The starting design was a nanobody modelled against a methyltransferase domain protein from Leptospira, which it touched with its CDR loops and the framework beside them.

Target sequence: MIPETATLNIQDRAKLYSESFPNYAPLHVFKGRLYGEWELGQNYKNTSDYHGAYPEQYLKRLLPMFPDKIKVLHLFSGKTPPGSYLRMDKNPDLNPEIVGDAELLSSYVRAIIGHSFDLILADPPYTKEDAEHYGFIMVNRGKVLMEAWKSLISGGHLVWLDQVVPQYSGEKWFLEGKIYLSISTNHRVRVICIFRKV

Starting nanobody: EVQLVESGGGLVQAGGSLRLSCAASGFTSNFSLLTWYRQAPGKEREWVAAIINDGDAEYADSVKGRFTISRDNSKNTVYLQMNSLKPEDTAVYYCNVDSKANGFRTYYYWGQGTQVTVSS

In silico complex, binder last:
């Protein structure tokens, strides 16, 4: 039986990034973790929209680091167009493949999808203004992290975009990387957390 | 044609109980996942309890220990037993059904809702 494809490490992902973007500053490995700082342009000023859309520039810059991933899920997918990944969002007007709450992800995996993922991308709503303006309930980060953990294969990855590094259990997750993201037009800073399921 | 009909709502004093029903008809196969949601005025819908076809259930933290979801396959009906009701449980309660679809698309259906009002 042929074993799984070779596992990429953080040095491999940093190399893939530099090969894809030779004009950008490289990512660094420091104390066993991947680090970087990204500045993205004007089109990014709507990327933190409460509707959960990923900015086009963000995904184009991130995904070349993960060519080994086949079964990909976008949690909080927002206005992201269809692709070779599944989209999940609770807003049916956005026409994701899975209309549902991310806090129930593992129920959807068991009841409907029938397989785990090797990569989950998440950009949850995280501003108080978004929650208060529309009467939304803030996402339970701990619950969604646990649901994602249950829904990944062993050694799978969660890429979490937020204003904070979410609280997590080191027994379940290894934080492989942090990339700090700023948007040139509004000076907002966010962190891309790259988690590996232990 | 698939139809979901919620019933069992009403006015109840704090500390009281209600049992909601979601009757499903028009399915050609069993549903895969049924979720009770609720929506208070000015708030977004929030899930409260879910049950899959093997009987496993999940509960939101705000209702754990007070609400119990169950199903009766002979009647194609799912129940939400709500005990120790609080004024903050006041909402319209909706059932939502998801079924497996080709290419991982879900077919999903919503009922019209049933009002629950908990007076202090």
């Amino acid at each position: 039986m042929i074993p799984e494809t070779a596992t990429l490490n953080i040095q491999d992902r940093a190399k893939l990034y530099s090969e894809s973007f030779p004009n950008y500053a490289p990512l660094h490995v420091f104390k066993g973790r991947l680090y970087g700082e990204w500045e993205l342009g004007q089109n990014y000023k709507n990327t933190s929209d409460y509707h959960g859309a990923y900015p086009e520039q963000y995904l184009k810059r991130l995904l070349p680091m993960f060519p080994d991933k086949i079964k990909v899920l976008h949690l909080f997918s927002g206005k992201t167009p269809p692709g070779s990944y599944l989209r999940m969002d609770k807003n049916p007007d956005l026409n994701p493949e899975i209309v549902g709450d991310a806090e129930l992800l593992s129920s959807y995996v068991r009841a409907i999808i029938g397989h785990s993922f090797d990569l989950i991308l998440a950009d949850p709503p995280y501003t108080k203004e978004d929650a208060e303006h529309y009467g939304f309930i803030m996402v339970n980060r701990g619950k969604v992290l646990m649901e994602a953990w249950k829904s990944l294969i062993s050694g799978g990855h969660l890429v979490w975009l937020d204003q904070v590094v979410p609280q997590y259990s080191g027994e379940k997750w290894f934080l492989e990387g942090k990339i700090y993201l700023s948007i040139s037009t509004n000076h907002r800073v966010r962190v891309i957390c790259i988690f590996r399921k232990v | 044609e698939v139809q979901l009909v919620e019933s069992g709502g009403g006015l109840v004093q704090a500390g009281g109980s209600l049992r909601l029903s979601c009757a499903a008809s028009g399915f050609t196969s069993n549903f895969s996942l049924l979720t009770w949601y609720r929506q208070a005025p000015g708030k977004e819908r929030e899930w409260v309890a879910a049950i899959i076809n093997d009987g496993d259930a999940e509960y939101a933290d705000s209702v754990k220990g007070r609400f119990t979801i169950s199903r009766d396959n002979s009647k194609n009906t799912v129940y939400l037993q709500m005990n120790s009701l609080k004024p903050e449980d006041t909402a319209v309660y909706y059932c939502n059904v998801d079924s497996k679809a080709n290419g991982f698309r879900t077919y999903y259906y919503w009922g019209q809702g049933t009002q629950v009002t908990v007076s202090s």

Every structure and binding effect here came from a prediction model, so each is a plausible estimate rather than a measurement. Residues are numbered sequentially along each chain, without an antibody numbering scheme.

The binder's L33, W47, A50 and I52 rested on a largely nonpolar target surface that included L104, Y108 and A111. Its E44, D56 and E58 formed salt bridges with target K90, R110 and K143, respectively, and its D98 hydrogen-bonded to target Y108. Each candidate was made from, and compared with, the best design so far, called the template.

The first candidate combined S32N in CDR1 with F104Y in CDR3, and computed binding went up. N32 kept the serine's contact with target A111 and I112 and added a hydrogen bond to the A111 backbone. Y104 still lay against target L86 and also reached H115. Either mutation could have been responsible, and both were carried into the new template.

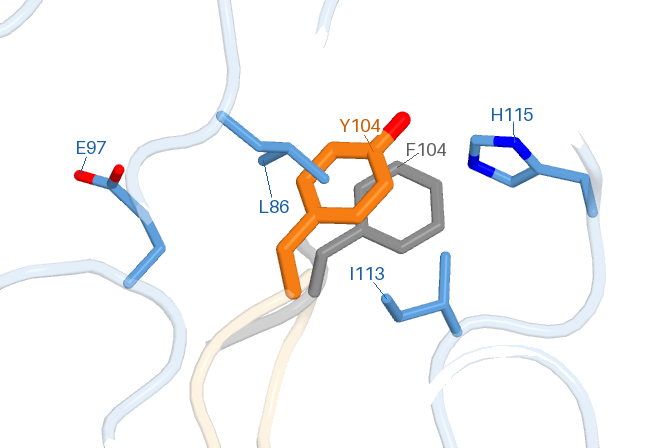
F104Y near target L86, E97, I113 and H115, with the old side chain gray, the new one orange and target residues blue. These views use one predicted model apiece and draw its polar contacts as dashes; the text follows the consensus of the predictions, so the two can differ.

I52E, in CDR2, brought a large predicted loss. The isoleucine had rested on target A111, whereas with glutamate the model could not place the binder reliably. A carboxylate is costly to strip of water, and a nonpolar neighbor probably offered little in return.

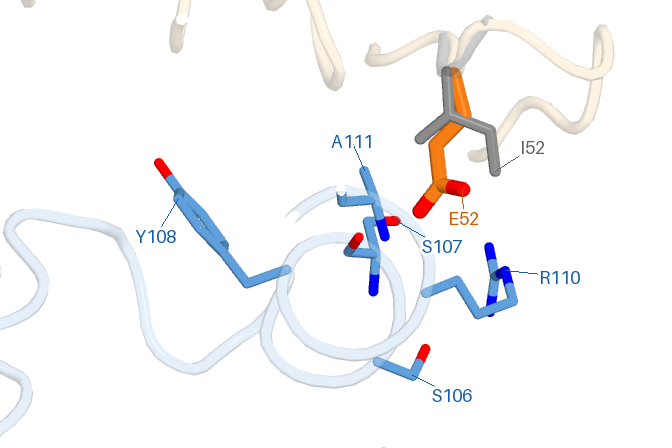
I52E laid onto the template's pose, near target S107, R110 and A111.

E58P, also in CDR2, was predicted to be tolerated, and the template stayed. The glutamate had paired with target K143 and K150 while lying near the like-charged E147. Proline touched target L104 instead, as binder A50 lost that contact, and binder D61 picked up K143. That substitute salt bridge and the relief from repulsion may have offset what was lost.

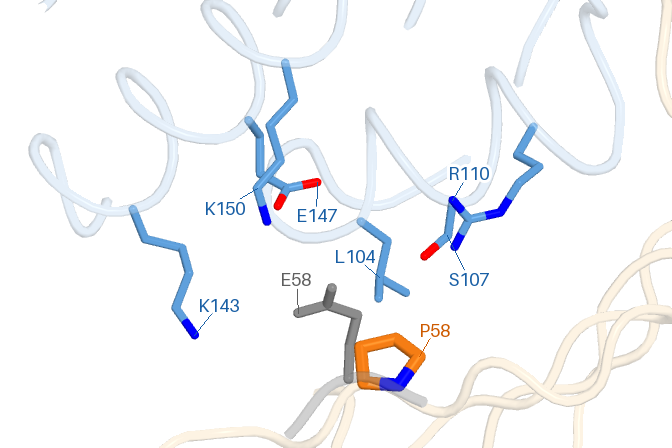
E58P near target L104, K143, E147 and K150.

Together, D56I and E58K scored far below the template. These CDR2 acids had paired with target R110, K143 and K150, and without them no dependable pose emerged. Removing negative charge and adding a lysine beside basic residues was a plausible cause, though the blame could not be divided between the mutations.

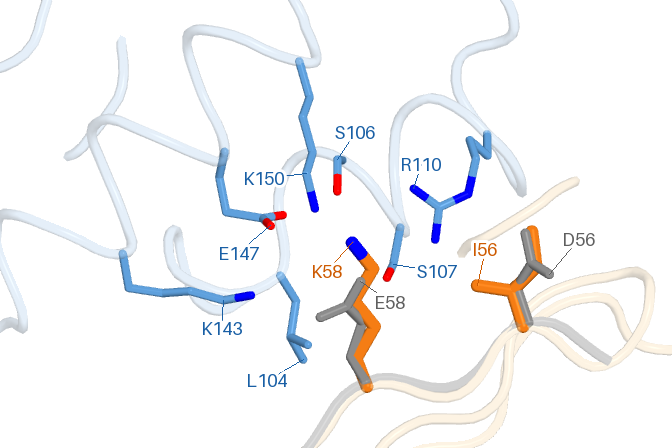
D56I and E58K laid onto the template's pose, near target R110, K143, E147 and K150.

With A50V in CDR2 and T106S in CDR3, computed binding stayed about level, and neither was kept. Valine touched target L104 as alanine had. S106 stayed against target I112 but lacked the threonine's backbone hydrogen bond with target E97, while binder L33 gained contact with target S107 and A111. Both positions seemed to allow a modest change in size.

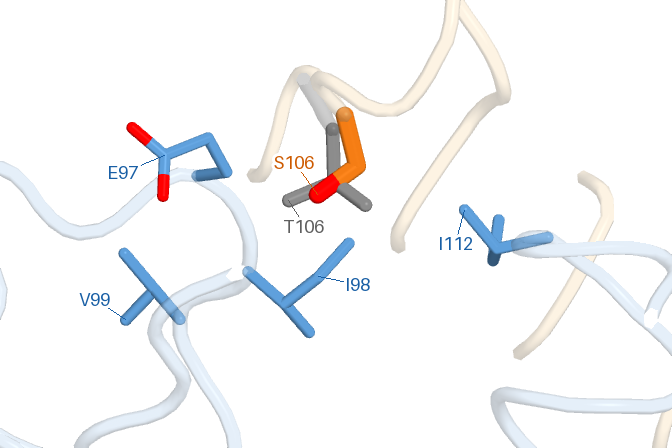
T106S near target E97, V99 and I112.

Pairing T106S with T35I in CDR1 also made little predicted difference and left the template in place. I35 reached target Y108 as well as L104, and S106 traded the contacts with target E97 and I112 for a hydrogen bond to the V99 backbone. However, the hydrogen bonds from binder N32 and D98 disappeared, so gains and losses may have cancelled.

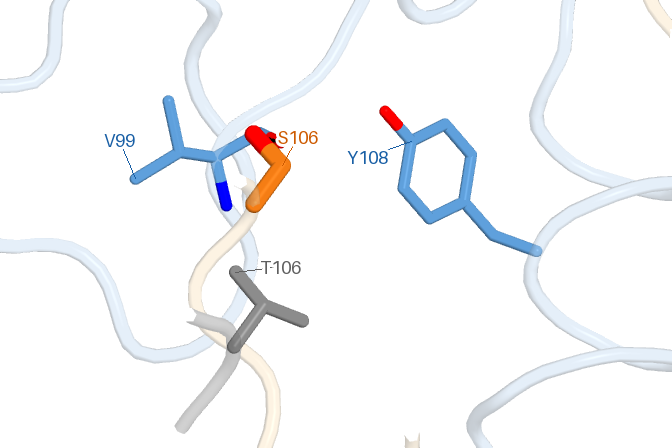
T106S near target V99 and Y108, with the old binder laid onto the new pose.

N32F made the binder less likely to bind, by the model. Phenylalanine still touched target A111 and I112, but its ring could not supply asparagine's hydrogen bond to the A111 backbone. A new salt bridge from binder D54 to target R110 did not rescue the design. The site appeared to suit a compact polar side chain better than a large nonpolar one.

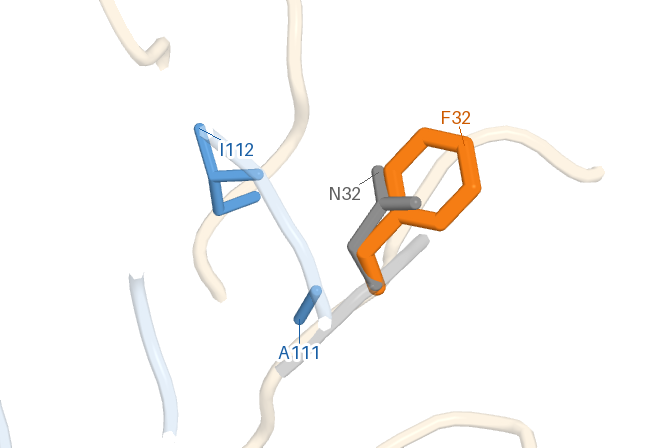
N32F beside target A111 and I112.

D56E was neutral in the prediction and was not adopted. The longer acid kept the salt bridge with target R110 and also lay against that residue, suggesting that the exact reach of the charge mattered little here.

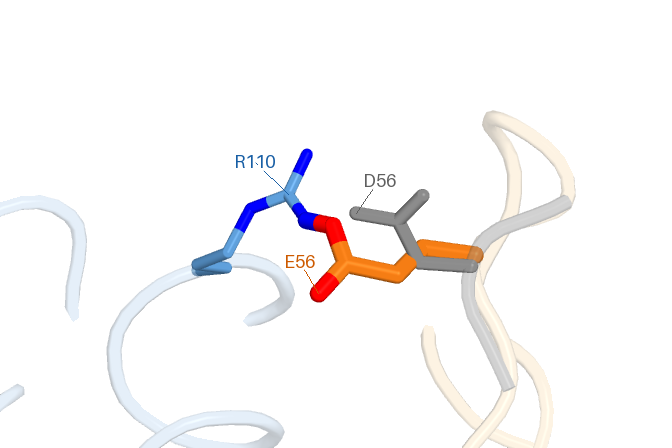
D56E beside target R110.

R105N, in CDR3, scored about even with the template, which was retained. Arginine had sat near target R87, another positive charge, whereas asparagine only grazed target E97. Any relief from repulsion may have been balanced by the loss of binder T106's backbone hydrogen bond with E97.

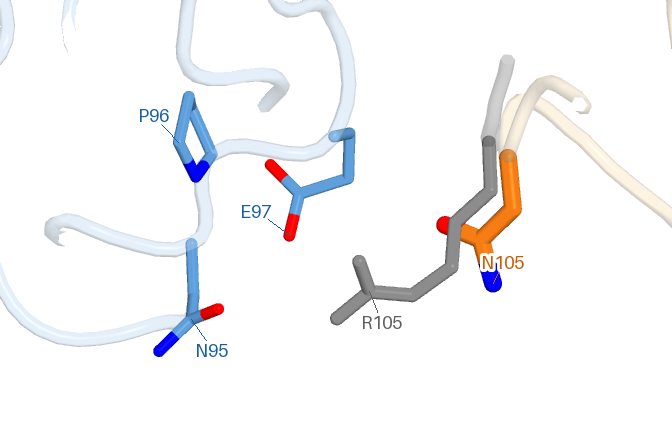
R105N near target N95, P96 and E97.

The combination of L33F in CDR1 and D98N in CDR3 was predicted to be damaging. Leucine had touched target Y108, and phenylalanine spread onto L104, S107 and I112 as well. N98, however, lost the aspartate's hydrogen bond and packing with target Y108 and touched I112 instead. The lost bond or crowding by the ring could have been at fault; either way, broader contact did not make a better design.

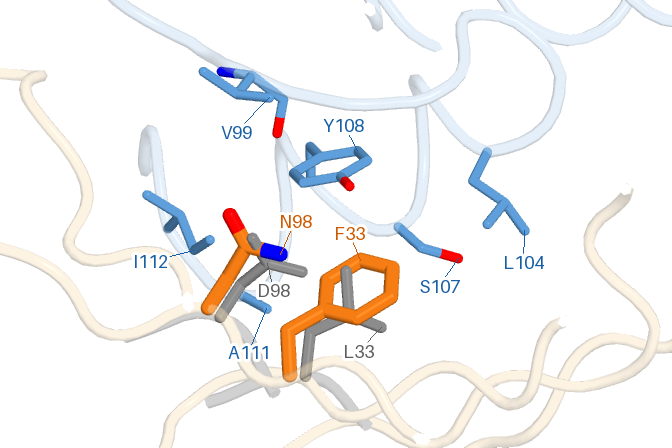
L33F and D98N near target L104, S107, Y108 and I112.

E58D produced a predicted gain and became the template. Aspartate kept the salt bridge with target K143, gave up the one with K150 and remained close to E147, while binder I52 gained contact with target S107. The contacts did not fully explain the gain, but the shorter side chain may have let CDR2 settle more snugly.

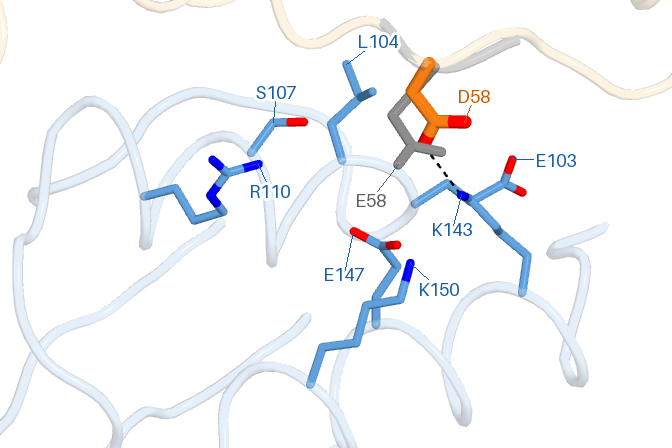
E58D near target S107, K143, E147 and K150.

When I52E was combined with T106I, computed binding went down sharply. Binder I52 had lain against target S107, R110 and A111, and T106 against I112. The nanobody now took a different pose, with E52 touching target F30 and forming a salt bridge with K31, and I106 touching V165. These contacts came with leaving the original site and were no sign of a better fit.

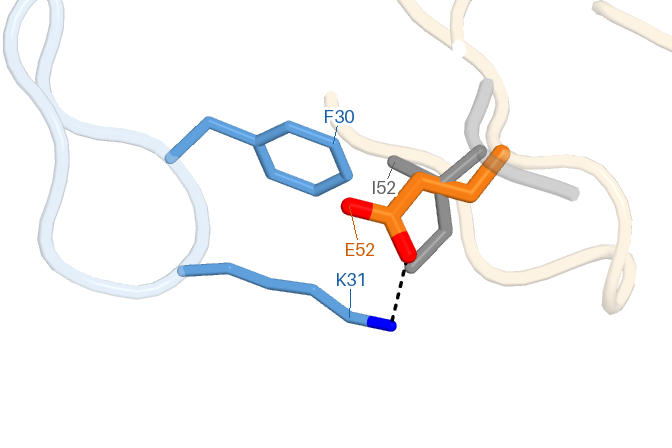
I52E near target F30 and K31, with the old binder laid onto the new pose.

On its own, I52E again scored far below the template. The pose changed here too, taking residue 52 from target S107, R110 and A111 to F30 and K31. The glutamate was thus enough to cause a large predicted loss without T106I. Even with R110 nearby, the original site apparently needed nonpolar packing at this position.

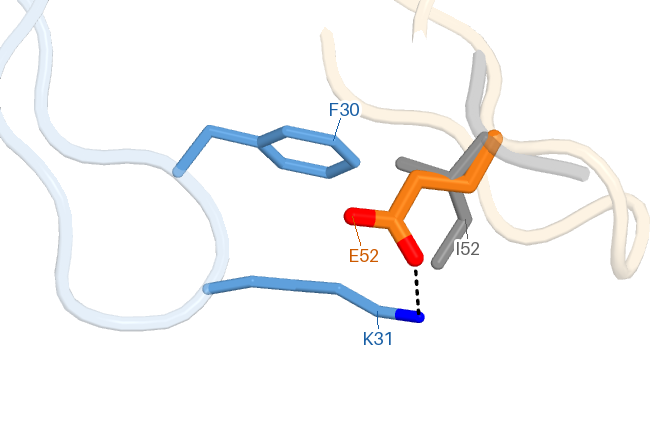
I52E alone near target F30 and K31, with the old binder laid onto the new pose.

L33G with D98G left the nanobody much less likely to bind, by the model. Both original side chains had pressed on target Y108, with D98 also hydrogen-bonding to it, and the glycine version had no convincing placement. Glycine removes side-chain contact and loosens the backbone, and either effect at either position could have contributed.

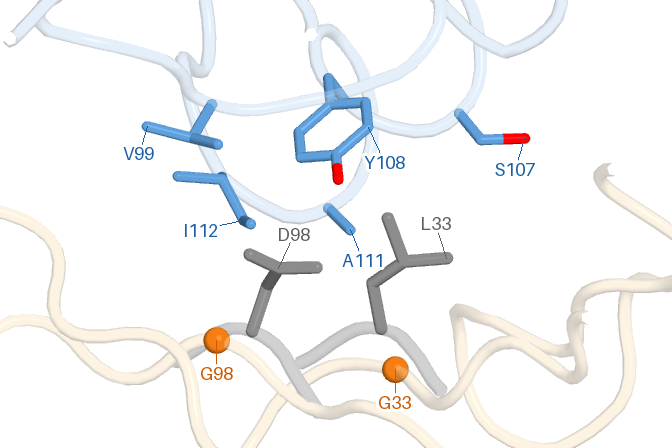
L33G and D98G laid onto the template's pose, near target Y108, A111 and I112.

D58F was predicted to be severely damaging. The salt bridge with target K143 could no longer form, and the model settled on no trustworthy pose. Since proline had been tolerated here, lost charge alone was an unlikely explanation. A bulky ring probably fitted poorly among the charged target residues.

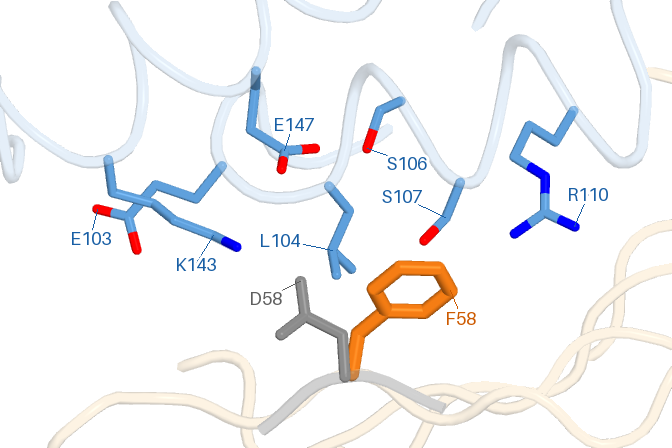
D58F laid onto the template's pose, near target R110, K143 and E147.

R105K left computed binding essentially unchanged and was not kept. Lysine preserved the hydrogen bond to target N95, lost the one to the P96 backbone and no longer lay close to R87. As with asparagine, the result suggested an undemanding position.

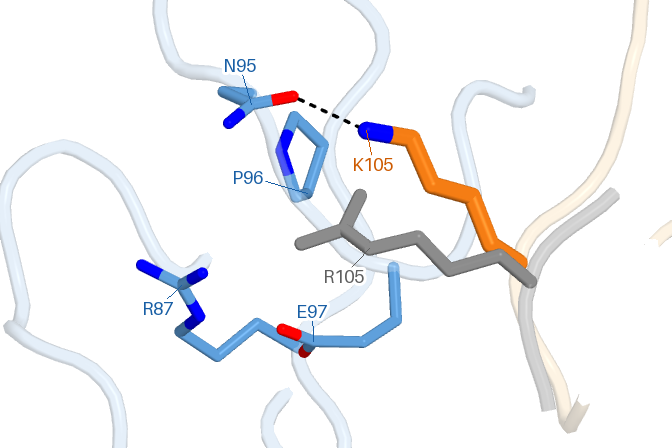
R105K near target R87, N95, P96 and E97.

The best design overall carried S32N, F104Y and E58D. It scored above the starting nanobody, and its interface was predicted with confidence, although Y104 no longer showed its earlier contacts.

Final nanobody: EVQLVESGGGLVQAGGSLRLSCAASGFTSNFNLLTWYRQAPGKEREWVAAIINDGDADYADSVKGRFTISRDNSKNTVYLQMNSLKPEDTAVYYCNVDSKANGYRTYYYWGQGTQVTVSS

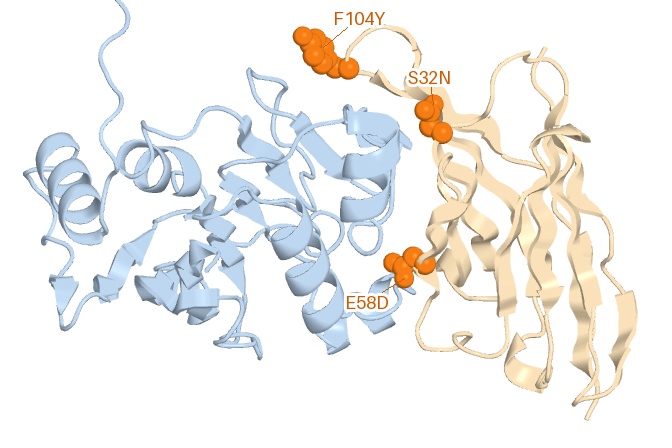
The whole final complex, with the target pale blue, the binder pale orange and the side chains that differ from the start as orange spheres.

Overall, the predictions favored nonpolar cover for the target surface from L104 to I112, with acids facing the basic residues around it. On the binder, that meant isoleucine at 52 against target A111, and the L33 and D98 pair against target Y108, although those two were only tested together. Position 32 did best with asparagine, which could hydrogen-bond to the target backbone. Position 56 accepted either acid opposite target R110, and position 58 did best with the short aspartate opposite K143. Binder W47 and E44 also contacted the target but were never varied, while positions 35, 50, 105 and 106 tolerated modest changes. The predictions argued against glutamate at 52, phenylalanine at 32 or 58, replacing L33 and D98 together, and swapping the acids at 56 and 58 for a nonpolar and a basic residue.